The target is the protein FAM136A from Nannochloropsis gaditana: MTDPQARLQAAVTTCMDKLDRAYIRKLSKNAYSCMAACHDHSSYTSQDVQQCVGACSTGLQEINALISNELQYFQNRLQRCQQSCEDEVRDTQAKAGGGKPDPSQQAKLQGIYDKCVGKCVDTHLPLVNAMEAKLAGECKKRL

The starting binder is a nanobody, numbered sequentially along its chain: QVQLQESGGGLVQAGGSLRLSCAASGNPLLLLIMGWYRQAPGKEREFVAAISINGITNYADSVKGRFTISRDNAKNTVYLQMNSLKPEDTAVYYCASGKGDYWGQGTQVTVSS

Folding the sequences together gives this model.
Amino acid sequence: MTDPQARLQAAVTTCMDKLDRAYIRKLSKNAYSCMAACHDHSSYTSQDVQQCVGACSTGLQEINALISNELQYFQNRLQRCQQSCEDEVRDTQAKAGGGKPDPSQQAKLQGIYDKCVGKCVDTHLPLVNAMEAKLAGECKKRL
Amino acid sequence: QVQLQESGGGLVQAGGSLRLSCAASGNPLLLLIMGWYRQAPGKEREFVAAISINGITNYADSVKGRFTISRDNAKNTVYLQMNSLKPEDTAVYYCASGKGDYWGQGTQVTVSS
Repeated sequence: MTDPQARLQAAVTTCMDKLDRAYIRKLSKNAYSCMAACHDHSSYTSQDVQQCVGACSTGLQEINALISNELQYFQNRLQRCQQSCEDEVRDTQAKAGGGKPDPSQQAKLQGIYDKCVGKCVDTHLPLVNAMEAKLAGECKKRL
Repeated sequence: QVQLQESGGGLVQAGGSLRLSCAASGNPLLLLIMGWYRQAPGKEREFVAAISINGITNYADSVKGRFTISRDNAKNTVYLQMNSLKPEDTAVYYCASGKGDYWGQGTQVTVSS
């Protein structure tokens, strides 16, 4: 099977591209059109134009914040799983006597760690679908 | 297991530019969000910039328009382009994963008047 990092990155990147194509490009286009219209008012001061422009991007800013929060939440979950993998390696080393491992033992410990990390990715990949659905709903509210 | 190595710091005159790099190695699972923090002497560490795996960026107000964060996912490397540097930007700059779950050792940036 492919590298766990590559599988995780591909899944998250695919999710973000789907959201971009279905929703975020439309939100962005609407925001830029709104900002352009702010510049058509001959009676606006420079400060009025800036305030108008700022109001146009609120929905897009909220979506970007939600995406960042979901990614951080997902990364926190993976970190907890990774820490369990580190504990497994530590426990295995302790059962073998607890000294510094030679090259053969270090290779075995790395194998245990890599397998555990692969399971962390496999367990958490389905949550990308839930994240996509949640973010899609938030995007739709703002269209 | 994640190791973060900063480089590119140094001494620069006010108005100058520097580009910091941060190479990540070890466990790759914690690379969905990467960022930069800084700490001036006698002050608390403060947020500078962050970038998500899909390129969403966030900046502290004090650096907006002057600093640009970017990343190269193939190299697991994050960059901070710092332009129009001010003496107030003098600090040790730390690369971080997530909200500071893992930190590098830092690189010194000194901006002279």

All structures and binding outcomes here are computed predictions, not laboratory measurements.

Is the binder variant L30Q with G98S an upgrade on the starting design?

Prediction: No, a downgrade. Binder L30, in CDR1, lies against target Q75 and Q79 and makes a backbone hydrogen bond to Q75. Glutamine keeps Q79 but trades Q75 for a bond to target Q82, and binder L32 loses target F74. In CDR3, S98 adds bonds to target Q72, Q75 and N76, which may not repay the lost packing. The starting design remains the template, the best so far and the base for each variant.

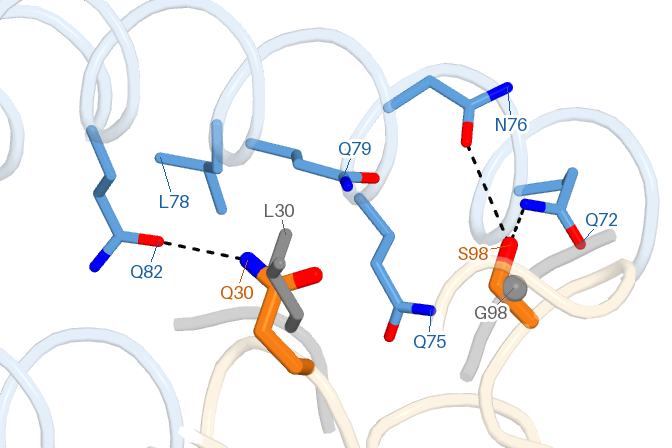
L30Q and G98S, with old side chains gray, new ones orange and target residues, including Q75, Q79 and Q82, blue. The close-ups each come from a single predicted structure, whose polar contacts are dashed; only those that persist from model to model count as bonds in the text.

Is it true, as my colleague thinks, that L32M with D101L binds more poorly than the template?

Prediction: Yes, binding is expected to be far weaker. In the template, binder L32 rests on target F74 and Q75, and binder D101 on target Q79. The variant cannot be placed reliably on the target, so its contacts cannot show which substitution does the harm.

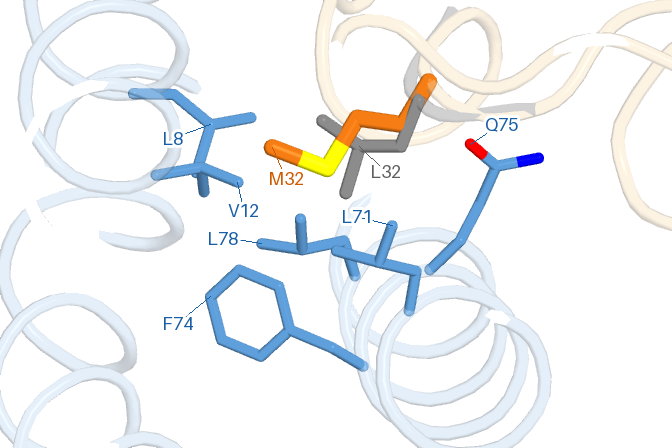
L32M, laid onto the template's pose, near target V12, F74 and Q75.

Can you summarise the binding consequence of L31F with S52M?

Prediction: Enhanced binding. Binder S52, in CDR2, only grazes target L71, whereas methionine settles against I67, S68 and L71, plausibly covering a largely nonpolar patch of helix. Binder position 31 makes only slight contact before and after. The contacts point toward M52, but its effect is not isolated. Both substitutions enter the template.

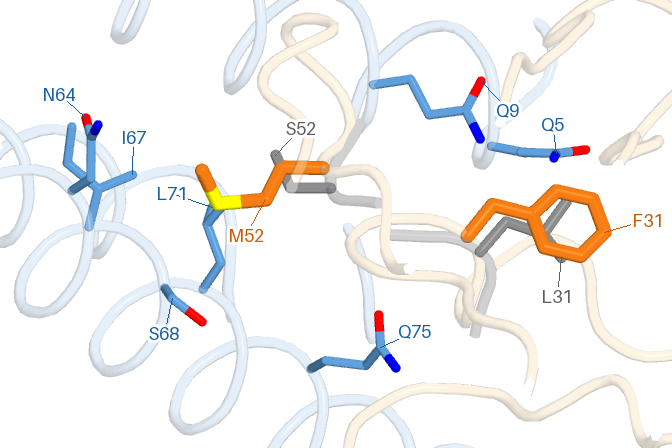
S52M and L31F, with target residues including Q5, Q9, I67, S68 and L71.

What's the binding verdict on I53T with Y102S?

Prediction: Unfavorable, with weaker binding. Binder I53 leans on target Q9, while the smaller threonine merely brushes V12 and L71. Binder Y102 hydrogen-bonds to target Q79 and Q83, and serine keeps neither bond. Both replacements seem too short to do the same work.

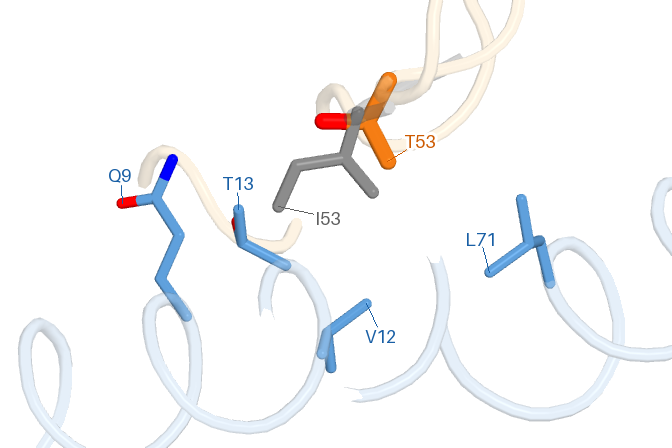
I53T beside target Q9, V12, T13 and L71.

Could you let me know whether P28Y with L32N is likely to hurt the interaction?

Prediction: Yes, it likely hurts a great deal. Binder P28 touches target Q5, and tyrosine extends to L8, Q9 and V12. However, the nanobody shifts: its residue 32 leaves target V12, F74 and Q75 for Y113, and its I33 loses target L71, Q72 and Q75. Polar asparagine probably suits the leucine's greasy seat poorly, though the bulky tyrosine could also drive the move.

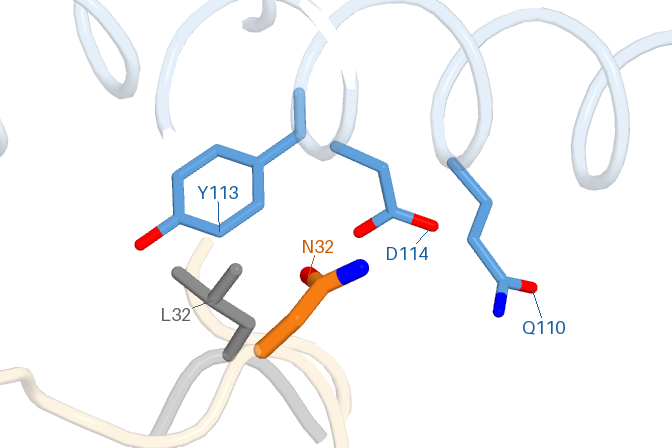
L32N, with the old binder laid onto the new pose, near target Q110, Y113 and D114.

Is P28I with L29V an upgrade?

Prediction: No, more of a sidegrade. Binder I28 sits more loosely on target Q5 than proline does. Shortening binder L29 to valine gives up target L8, V117 and V121 for a backbone hydrogen bond to Q5, while binder N27 picks up target Y113. Gains and losses may cancel, and the template is unchanged.

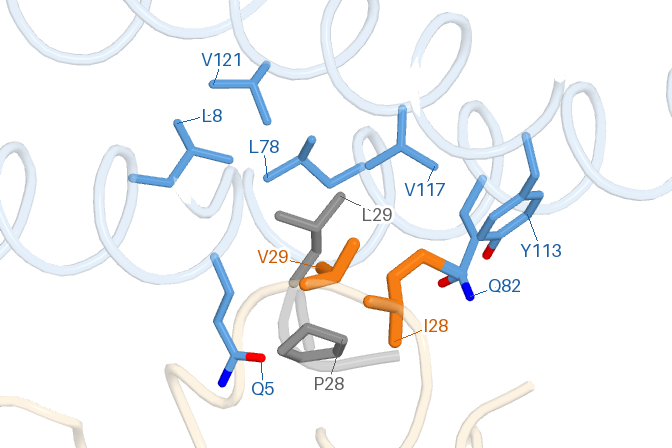
L29V and P28I among target Q5, L8, Y113, V117 and V121.

My colleague thinks N54D with G98E binds more poorly than the template. What is your opinion?

Prediction: Your colleague's view holds, with much weaker binding expected. Binder N54 normally lies on target M16, and binder G98 just reaches target Q72 and Q75. No dependable complex emerges for the variant. A charge beside nonpolar methionine, or a long acidic side chain in place of glycine, could be responsible.

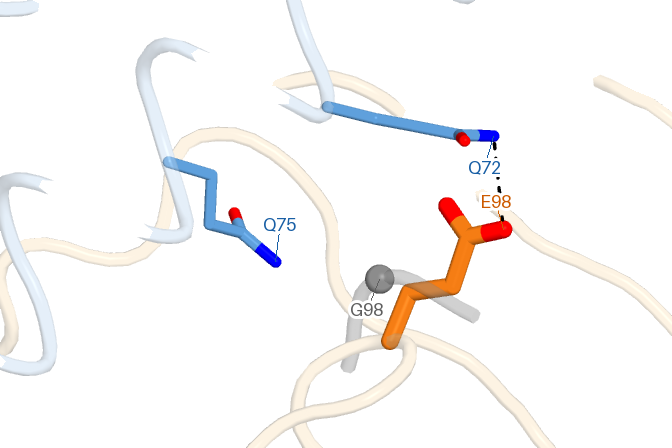
G98E beside target Q72 and Q75.

How would you summarise the effect of P28I with M52T?

Prediction: Enhanced binding. Binder T52 keeps target S68 and L71 but releases I67, which binder I56 now covers, so a long side chain at 52 appears unnecessary. Binder I28 only skims target Q5, and CDR3 loses hydrogen bonds to target Q72 and Q83. The contacts do not readily explain the gain. Both substitutions join the template.

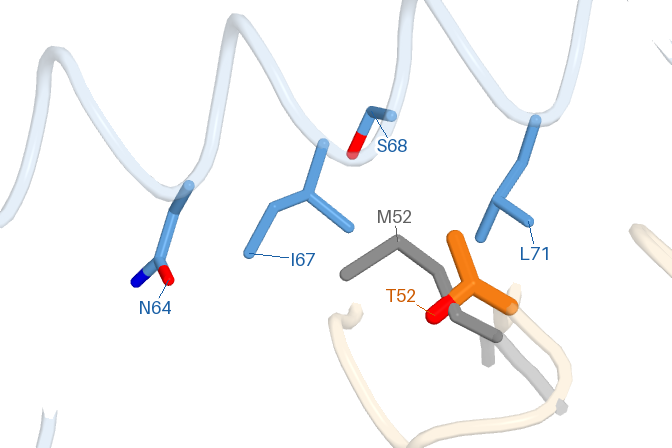
M52T facing target N64, I67, S68 and L71.

What's the binding verdict on I53Q with Y102L?

Prediction: Unfavorable, as binding weakens. Binder residue 53 exchanges packing against target Q9 and L71 for a hydrogen bond to T13. Binder Y102 rests on target Q79 and bonds to E86, whereas leucine, with no ring or hydroxyl, finds no lasting partner. CDR1 also sheds contacts, so the cost may be spread across the loops.

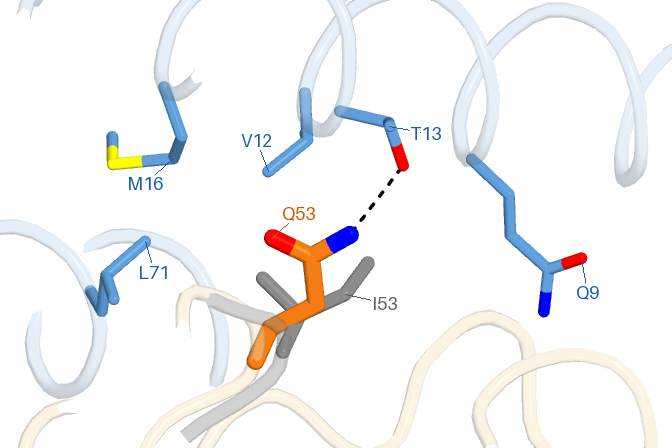
I53Q near target Q9, T13 and L71.

If it isn't too much trouble, is I33M with Y102D likely to hurt the interaction?

Prediction: Yes, it likely does. Binder M33 retains target Q72 and the backbone bond to Q75, but lies against polar S68 instead of nonpolar L71. Binder D102 hardly reaches target Q79 and loses the bond to E86, whose negative charge may repel it.

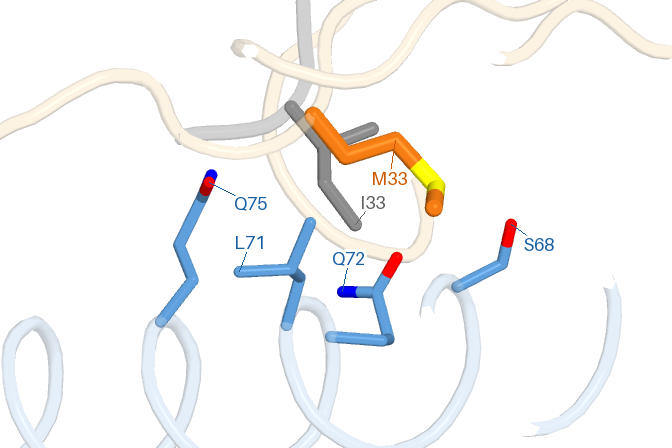
I33M alongside target S68, L71, Q72 and Q75.

Is I53W with D101T an upgrade?

Prediction: No, a large downgrade. Binder W53 swaps target Q9 and L71 for V12, T13 and M16, and binder T101 adds a hydrogen bond to the existing contact with target Q79. Those look reasonable locally, yet binder L29 loses target V117 and binder L30 loses target Q75. The large indole may disturb how CDR1 sits.

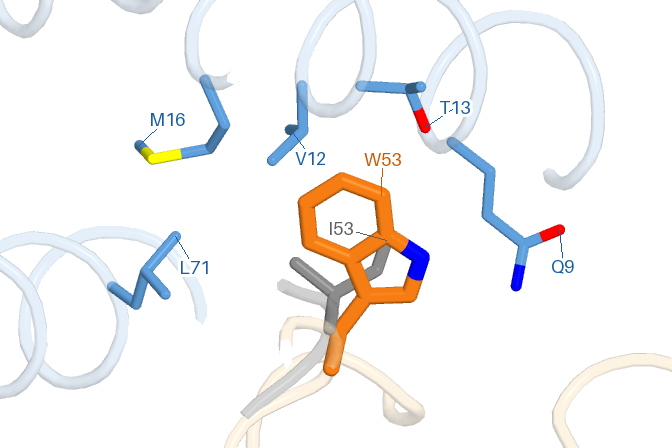
I53W among target Q9, V12, T13, M16 and L71.

Is it true, as my colleague thinks, that L30I with F31L binds more poorly than the template?

Prediction: No, binding should be comparable. Binder residue 30 moves from target Q75 and Q79 to the nonpolar L8, while L31 gives up the phenyl ring's contacts with target Q5 and Q9. This pair of positions seems to tolerate some reshaping when both stay hydrophobic. The template keeps L30 and F31.

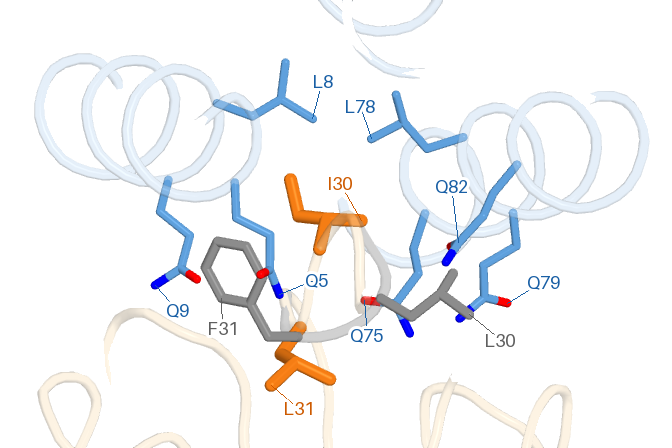
L30I and F31L near target Q5, L8, Q9, Q75 and Q79.

Can you summarise the binding consequence of N27H with I33A?

Prediction: Greatly reduced binding. Binder N27 scarcely meets target Q82, whereas histidine bonds to Q82 and Q110 and lies against Y113. Binder A33 keeps the backbone bond to target Q75 but no longer reaches L71 or Q72. Losing the isoleucine's packing probably outweighs the new contacts.

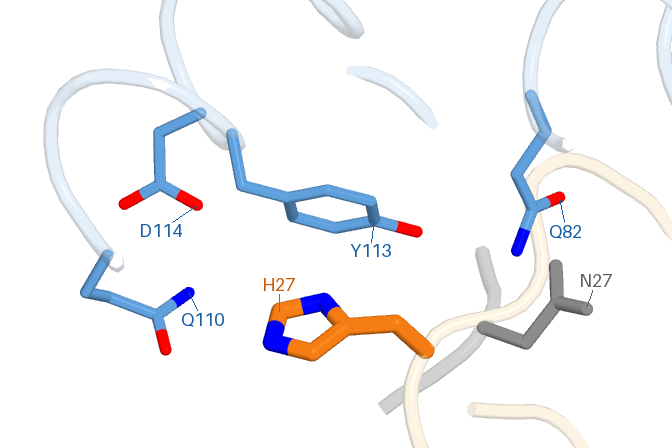
N27H near target Q82, Q110, Y113 and D114.

What's the binding verdict on I33S with I53H?

Prediction: Unfavorable, with far weaker binding. In the template both binder isoleucines press on target L71, with I33 also meeting target Q72 and I53 target Q9. The variant has no trustworthy bound arrangement to inspect, but two polar replacements would plausibly strip that leucine of much of its nonpolar cover.

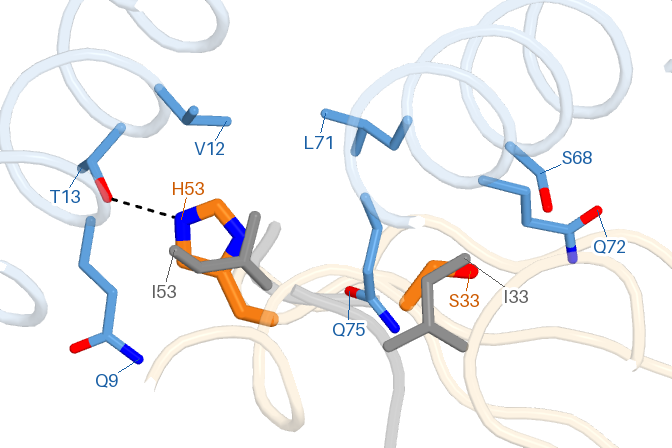
I33S and I53H with target Q9, L71, Q72 and Q75.

Could you let me know whether I28H with G98S is likely to hurt the interaction?

Prediction: No, it should help a great deal. Binder I28 and G98 make only glancing contact, whereas H28 hydrogen-bonds to target Q82 and S98 to target Q79, both glutamines whose amides can donate or accept such bonds. Binder V2, N27 and L29 also gain contacts with target Y113, D114 and L8, respectively. G98S also appears in the losing variant with L30Q, so its value may depend on context, and neither substitution earns sole credit. Both enter the template.

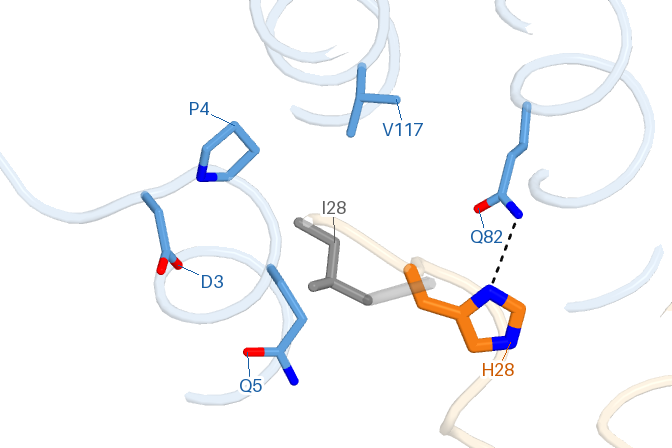
I28H with target P4, Q5, Q82 and V117.

Is L30H with F31K an upgrade?

Prediction: No, a severe downgrade. In the template, binder L30 lies against target Q75, L78 and Q79, and binder F31 against target Q5, L8 and Q9. The variant cannot be positioned with any certainty. Polar histidine and charged lysine are presumably poor partners for the two target leucines.

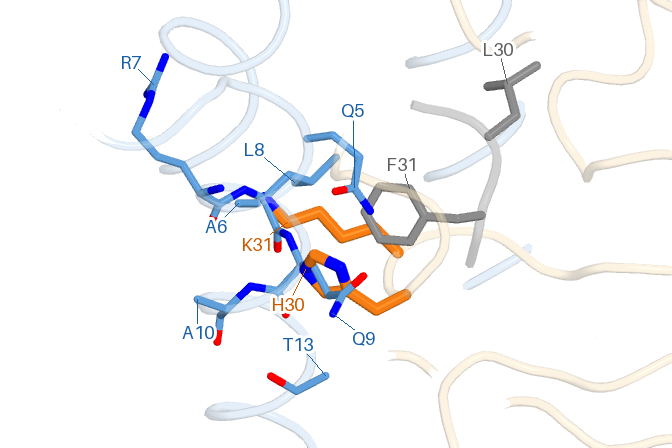
F31K and L30H, laid onto the template's pose, near target Q5, L8 and Q9.

The best design overall carries P28H, L31F, S52T and G98S and is predicted to bind far better than the start, with a confidently modelled interface: QVQLQESGGGLVQAGGSLRLSCAASGNHLLFLIMGWYRQAPGKEREFVAAITINGITNYADSVKGRFTISRDNAKNTVYLQMNSLKPEDTAVYYCASSKGDYWGQGTQVTVSS

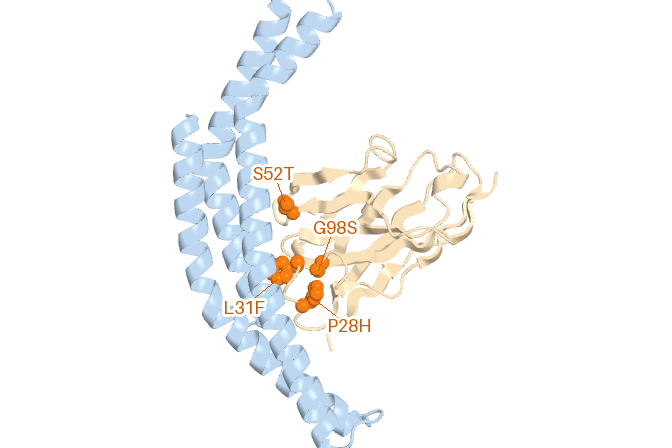
The final complex, with the target pale blue, the binder pale orange and side chains that differ from the start as orange spheres.

What does this target want from a binder?

The predictions favor a hydrophobic CDR1 spread across the target's helices. Binder L29 meets target L8, V117 and V121, and binder L30 and F31 cover target L78 and L8, with some latitude in shape at these three positions. Binder L32, on target V12 and F74, and binder I33, on target L71 and Q72, look least forgiving. Both make backbone bonds to target Q75, and every variant altering either fares worse, although always alongside a second substitution.

In CDR2, the predictions favor threonine at 52 and isoleucine at 53 against target L71, with neutral N54 beside target M16. Around this core they favor hydrogen bonds: binder H28 to target Q82, binder S98 and D101 to target Q79, and binder Y102 to target E86. They argue against polar or charged residues at binder positions 30 to 33, a polar or bulky replacement for I53, the acidic pair at 54 and 98, and giving up the tyrosine at 102. New hydrogen bonds appear most useful when the hydrophobic core stays in place.